Q: Which surface does this 92-residue minibinder cover on its target, the SAM-dependent methyltransferase domain of mouse tRNA methyltransferase 10 homolog B?

Target: TKEKLLEAKHSGPRLCVDLSMTQHMSKKELSRLAGQIRRLYGSNKKASRPFWICLTGFSTASPLYEECLRMNDGFSAYLLDVTEEDCFSLFPLETLVYLTPDSEHSLEDIDQSTVYVIGGLVDESIQKKVTFQKAREYSVKTARLPIQEYMIKRQNEKNYHSEILAINQVFDILSTYFETRNWPEALKKGVSPGKGYV

Starting binder: SMKKRIKELSKKLLKILKEQAEKVKGNKEIYEQIIAGIIYAKFYIKRPKKPHLQFTYMLEYIAEFFKKRDGPDNPLYKAYLEYEKFIDELDN

The two are predicted to dock like this:
Amino acid sequence: TKEKLLEAKHSGPRLCVDLSMTQHMSKKELSRLAGQIRRLYGSNKKASRPFWICLTGFSTASPLYEECLRMNDGFSAYLLDVTEEDCFSLFPLETLVYLTPDSEHSLEDIDQSTVYVIGGLVDESIQKKVTFQKAREYSVKTARLPIQEYMIKRQNEKNYHSEILAINQVFDILSTYFETRNWPEALKKGVSPGKGYV
Amino acid sequence: SMKKRIKELSKKLLKILKEQAEKVKGNKEIYEQIIAGIIYAKFYIKRPKKPHLQFTYMLEYIAEFFKKRDGPDNPLYKAYLEYEKFIDELDN
């Protein structure tokens, strides 16, 4: 609810969507990302323990912002922060955990004082390592979702694409984990059956 | 100057946050927020600038906890009010 969203503003938990990598995205990719942002916000609004969301690297004059407005009349009234400032200059680096499938460290827990960062890239991008390289450049902590630790690969499945999820799917996992403290349950919310896991 | 004042207030907050942290080690949620607050205070000591709203929201949360626990004379709550007053003056 609106009251719970505003409580998260003060006490967390906290999510950052890093939108600094959108300048070369096609119109189709921008539409997909805008849709993912809409779904992420919608899930958060329904959550019993919502995150406070900050969209960083995000100009209100950008094509992505125009697309967000086009796809949702209420976007300008979303209860979240929007800033052009980059997440690596906005927050002390020690408070950040950049979520990337390329990290060697699995995410074990979510606390309310850490800012969890998701890279604003669509799942059709071949640039999955971009987020890892960016976090490494700034020496920011990274983590990956613990898919391999808690989910079982189907026998003889050859296509495993679960390491690259849409940002709203990543959020659904984080939100469900924060509510339940149960990784298997949380991972099932975000990792679809078509990713080769059960 | 604004930077000088931000640095002074952040140093005061840092000292008080460290002192108050010992009083709440048994409360995981507030303790974690105080540890983060310490990190933010150090950040603004090194790079004095108008703080981002995330820090002021966090500090308010911590300060209100101590006001409820110890009353309005709690040193952290008082330091928060001084900080918030100055930040408000920057917007004018």

A: It covers the target's helical K9 to S11, strand residue R14, the stretch from S89 to T95, and the loop around S113. All structures and binding outcomes here are computed, not measured.

Q: Does Y40W, in binder helix 2, weaken or strengthen the predicted grip?

A: It weakens it. Tyrosine rests against target P92 and T95. Tryptophan adds target F91, but the binder shifts, suggesting that the larger ring fits awkwardly.

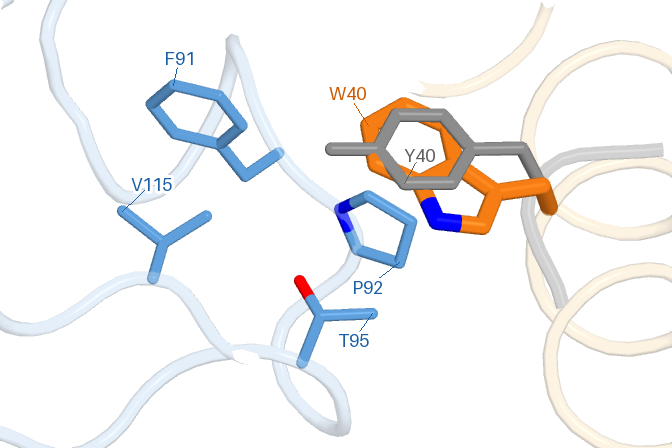
Y40W, with the old side chain gray, the new one orange, and target F91, P92, T95 and V115 blue. The close-ups each come from a single predicted structure, whose polar contacts are dashed; the text follows the consensus of the predictions, so the two can differ.

Q: Does Y40F+Q54W hurt predicted binding?

A: No, it is essentially unchanged, and the baseline stays. F40 adds target F91. In helix 3, Q54 touches target R14 and F91; tryptophan also reaches target W52, C54 and V115 and hydrogen-bonds to D81. Losses elsewhere, including binder K49's salt bridge, may offset this.

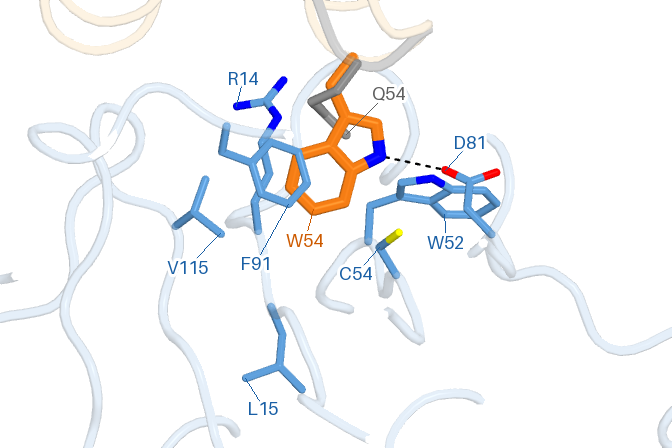
Q54W among target R14, W52, C54, D81 and F91.

Q: Is Q54N enhancing, neutral or detrimental for modelled affinity?

A: Neutral, so it is not kept. The shorter amide still touches target F91 and hydrogen-bonds to R14 instead of leaning on it, apparently an even trade.

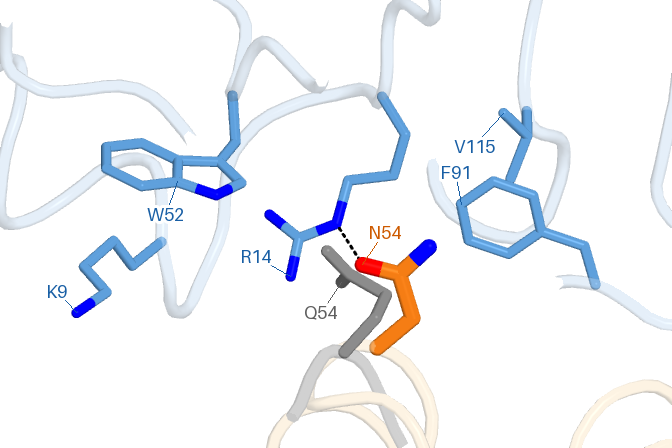
Q54N beside target R14 and F91.

Q: How is the Y40S mutant predicted to bind compared with the baseline?

A: Far more weakly. No reliable bound arrangement emerges, so its contacts are unknown. Serine is probably too small to replace the ring against target P92 and T95.

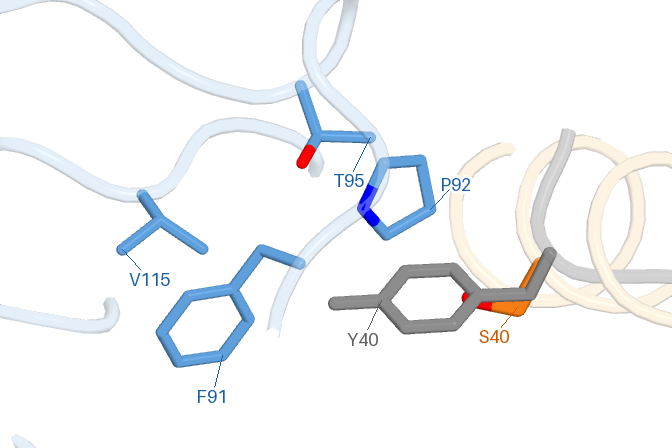
Y40S with target F91, P92 and T95.

Q: Would E32Q, in helix 2, hurt the predicted grip?

A: Yes, it would weaken it. Glutamine removes a negative charge near target D111 but only grazes that loop. Binder Q33 loses its hydrogen bond to the target's S11 backbone and binder Y40 leaves target T95, perhaps outweighing the relief.

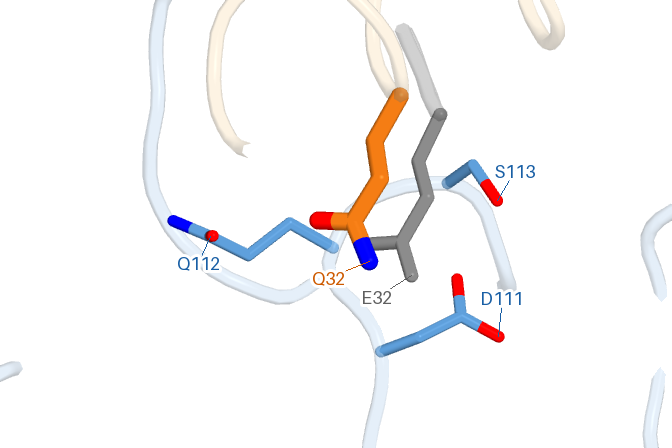
E32Q near target D111, Q112 and S113.

Q: Is Y40N predicted to improve on the baseline?

A: No, it is a step backward. Asparagine keeps target P92 but loses T95, suggesting that a small polar group covers this patch poorly.

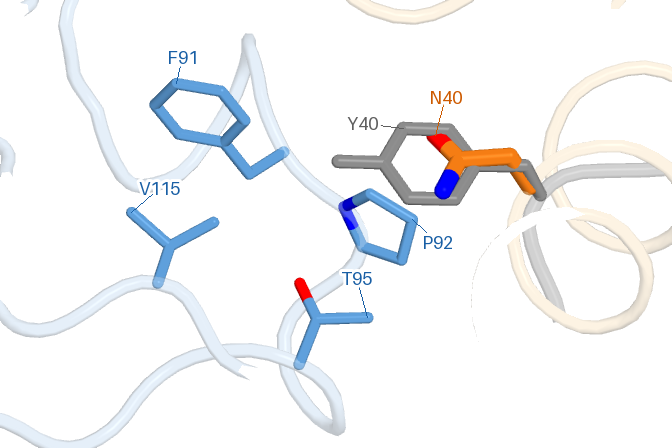
Y40N beside target P92 and T95.

Q: Does H52F, in a binder loop, weaken or strengthen the modelled grip?

A: It strengthens it, and this mutant becomes the baseline. Histidine touches only target L90, whereas phenylalanine also meets target C54, D81 and F91, and binder F43 gains target L90. The nonpolar ring likely suits this largely hydrophobic patch.

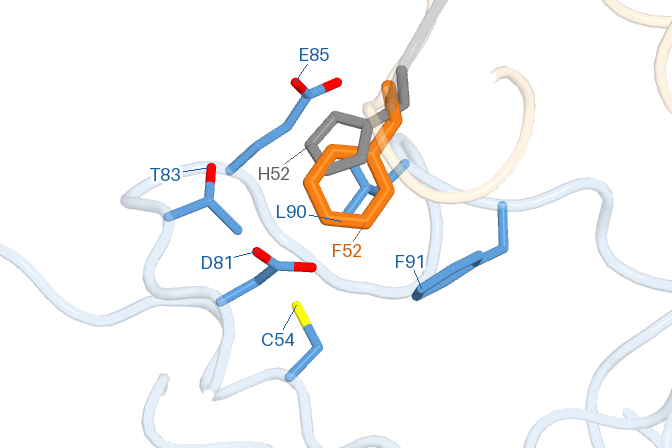
H52F among target C54, D81, L90 and F91.

Q: Does Y40F hurt this baseline's predicted binding?

A: No, it is essentially unchanged, so tyrosine stays. Both rings lie against target F91, P92 and T95, suggesting that the hydroxyl adds little.

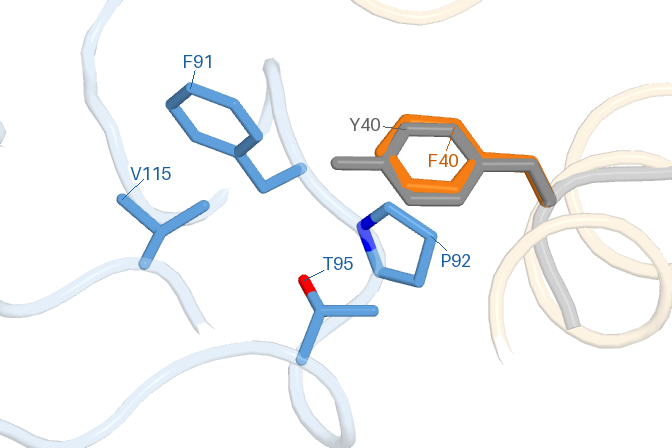
Y40F beside target F91, P92 and T95.

Q: With F52 in the binder, how would you classify E32Q's effect on computed affinity?

A: Detrimental. Glutamate only brushes target D111 and S113, while glutamine hydrogen-bonds to the target's Q112 backbone. However, binder Y40, F43 and K49 lose contacts with target T95, L90 and E85 respectively, which may cost more.

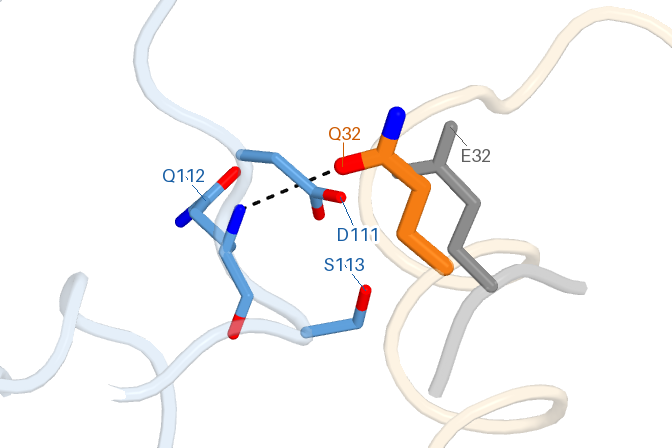
E32Q alongside target D111, Q112 and S113.

Q: How does E32Q+Q54W compare with the baseline in predicted binding?

A: It binds more tightly, and both mutations carry forward. Binder position 32 hardly engages the target before or after. Binder W54 keeps glutamine's contacts with target R14 and F91, adds target W52, I53, C54 and V115, and hydrogen-bonds to D81. Its broad ring and NH donor plausibly suit these strands, though the pair alone cannot assign credit.

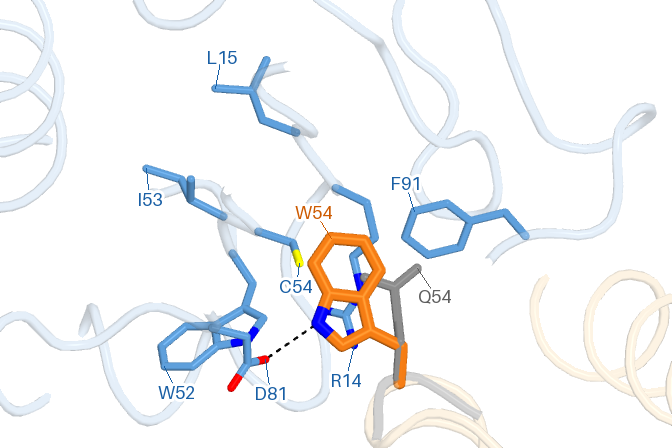
Q54W among target R14, W52, I53, C54, D81 and F91.

Q: Would A36G+M58R hurt the expected grip?

A: Yes, it would weaken it. In helix 2, glycine gives up most of alanine's contact with target S113. In helix 3, M58 has no consistent partner; arginine bonds to the target's Q112 backbone but sits near positive target R14. Repulsion, lost packing or a more flexible helix could each contribute.

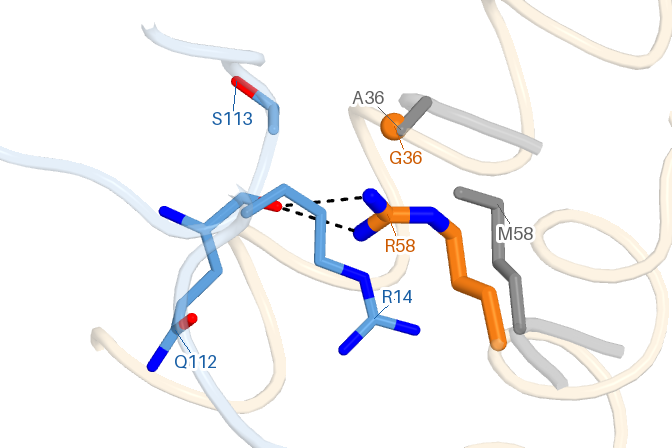
A36G+M58R near target R14, Q112 and S113.

Q: Is W54V a predicted improvement?

A: No, it is a setback. Valine retains target R14 and F91 but loses the other strand contacts and the hydrogen bond to target D81. This single change supports a contribution from tryptophan itself.

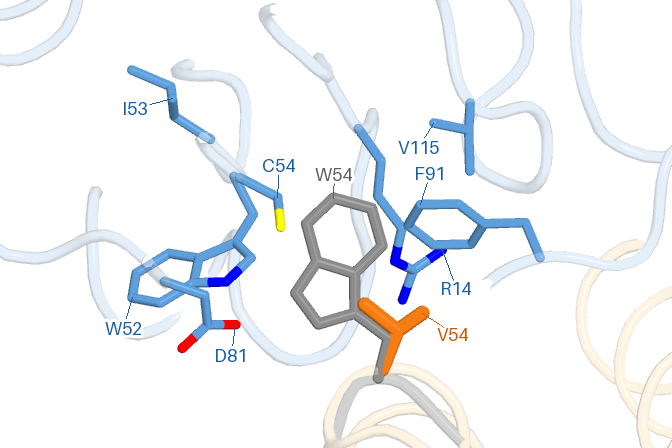
W54V with target R14, W52, D81 and F91.

Q: Does the loop mutation K49Y weaken or strengthen the computed grip?

A: Neither, and lysine stays. Its salt bridge to target E85 and hydrogen bond to the target's S89 backbone vanish, and tyrosine finds no lasting partner. Binder R47 takes over the salt bridge, possibly compensating.

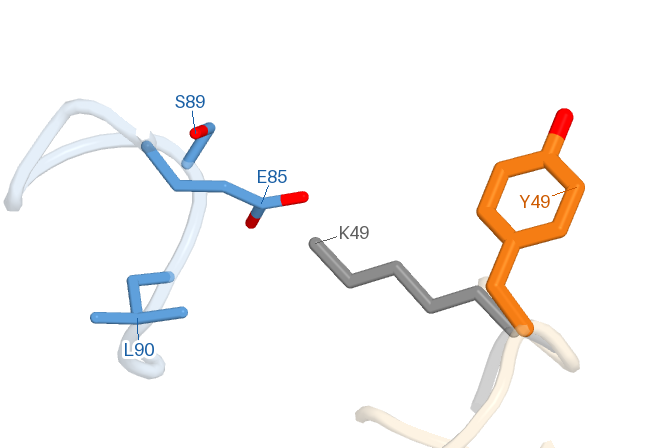
K49Y near target E85, S89 and L90.

Q: Does Q33Y+W54N hurt modelled binding?

A: Yes, severely. In helix 2, Q33 only skims target Q112, while tyrosine rests on it and bonds to the target's S11 backbone. Asparagine bonds to target R14 and touches F91 but forfeits tryptophan's wider coverage. That loss probably matters, although the two effects are not separated.

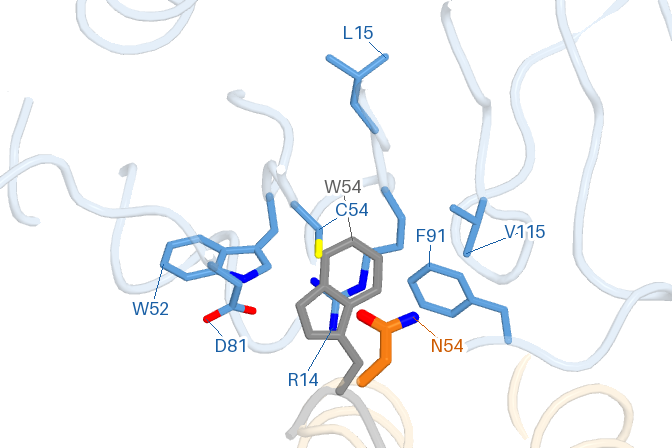
W54N among target R14, W52, D81 and F91.

Q: Is F43L+Y44L, in helix 2, enhancing, neutral or detrimental for predicted affinity?

A: Strongly detrimental, and the binder cannot be placed with confidence. In the baseline, F43 covers target L90, F91 and P92, while Y44 scarcely reaches L90. Losing the F43 ring is the likelier cause, but neither mutation is isolated.

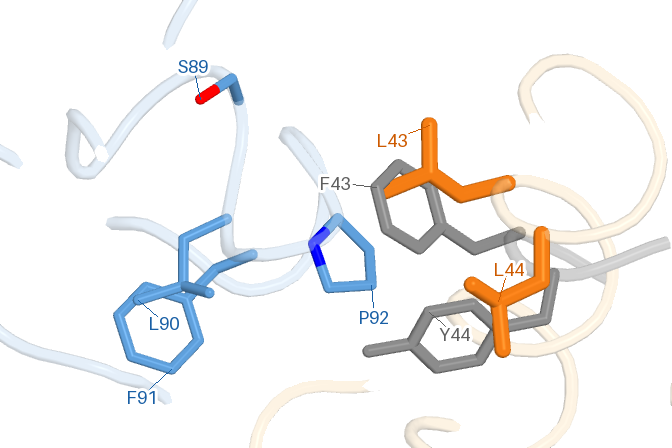
F43L+Y44L with target S89, L90, F91 and P92.

Q: How is F52M expected to bind relative to the baseline?

A: Much more weakly. Methionine touches target C54, L90 and F91 just as phenylalanine does, so the contacts do not explain the drop. A rigid, flat ring may simply fit better.

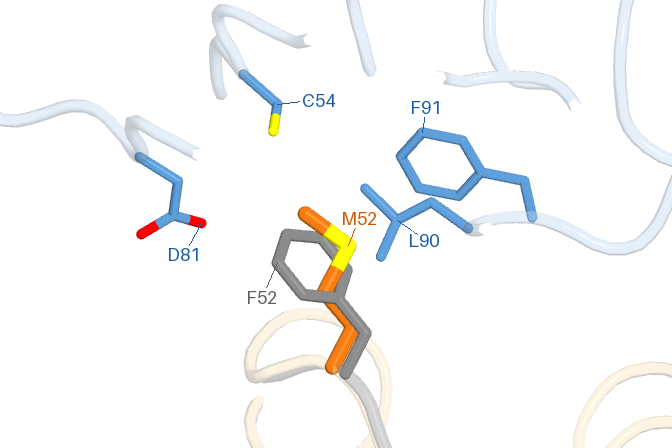
F52M beside target C54, L90 and F91.

Q: Would Q32S hurt the modelled grip?

A: No, it should hold steady, and glutamine stays. Both side chains merely brush target D111 and S113, so shortening probably sacrifices little.

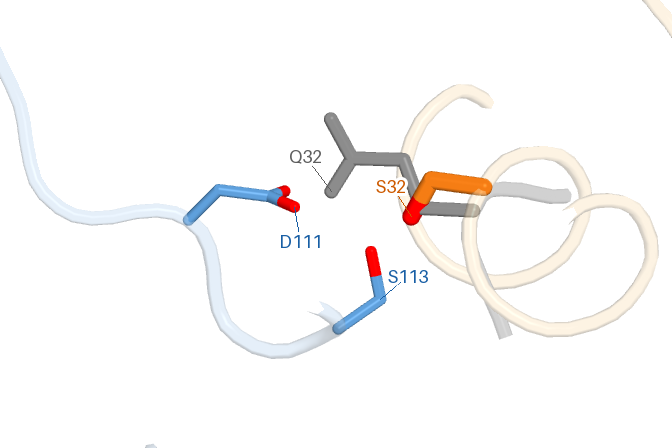
Q32S near target D111 and S113.

Q: Is Y40F predicted to improve on the current baseline?

A: Yes, slightly, and it is kept. Either ring contacts target F91 and P92. The gain may arise elsewhere, as binder Q32 and Q33 form hydrogen bonds to the backbones of target Q112 and S11 respectively.

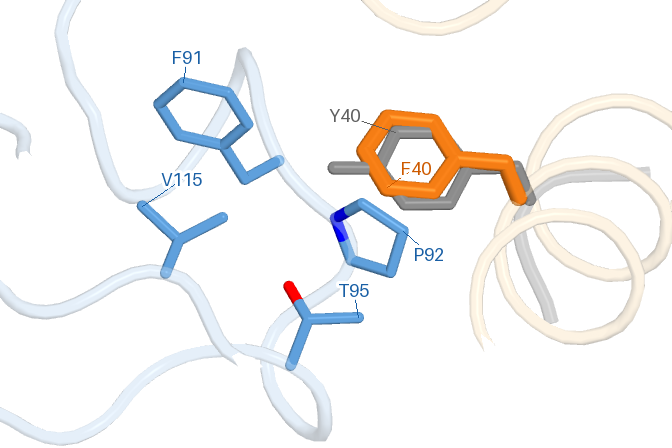
Y40F with target F91, P92, T95 and V115.

Q: Which design is best overall?

A: The one carrying E32Q+Y40F+H52F+Q54W. It is predicted to bind far better than the start, with a confidently modelled interface.

Final binder: SMKKRIKELSKKLLKILKEQAEKVKGNKEIYQQIIAGIIFAKFYIKRPKKPFLWFTYMLEYIAEFFKKRDGPDNPLYKAYLEYEKFIDELDN

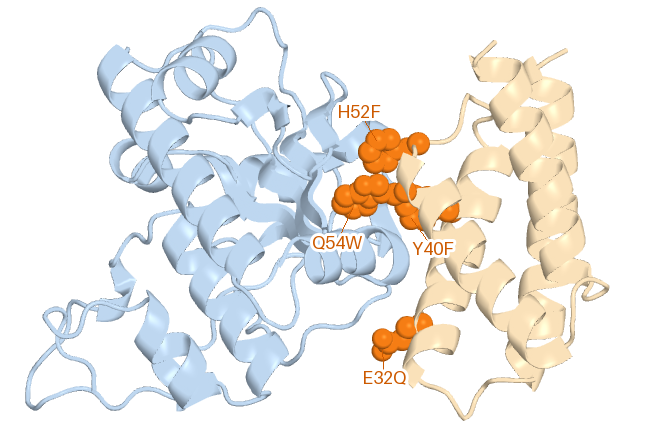
The final complex, with the target pale blue, the binder pale orange and the mutated side chains as orange spheres.

Q: What does this target want from a binder?

A: The predictions favor aromatic rings around target L90, F91, P92 and the neighboring strands. On the binder, that means phenylalanine at 52, tryptophan at 54 with its hydrogen bond to target D81, phenylalanine or tyrosine at 40, and probably phenylalanine at 43. Binder Y57, E60 and Y61 cover the target's H10 region, though no mutation tests them. Binder position 49 tolerates tyrosine, and 32 accepts serine in place of glutamine.

The predictions disfavor small polar residues or tryptophan at binder position 40, methionine at 52, and shrinking W54. They also count against the A36G+M58R pair, and against E32Q on its own, even though it removes an apparent charge conflict.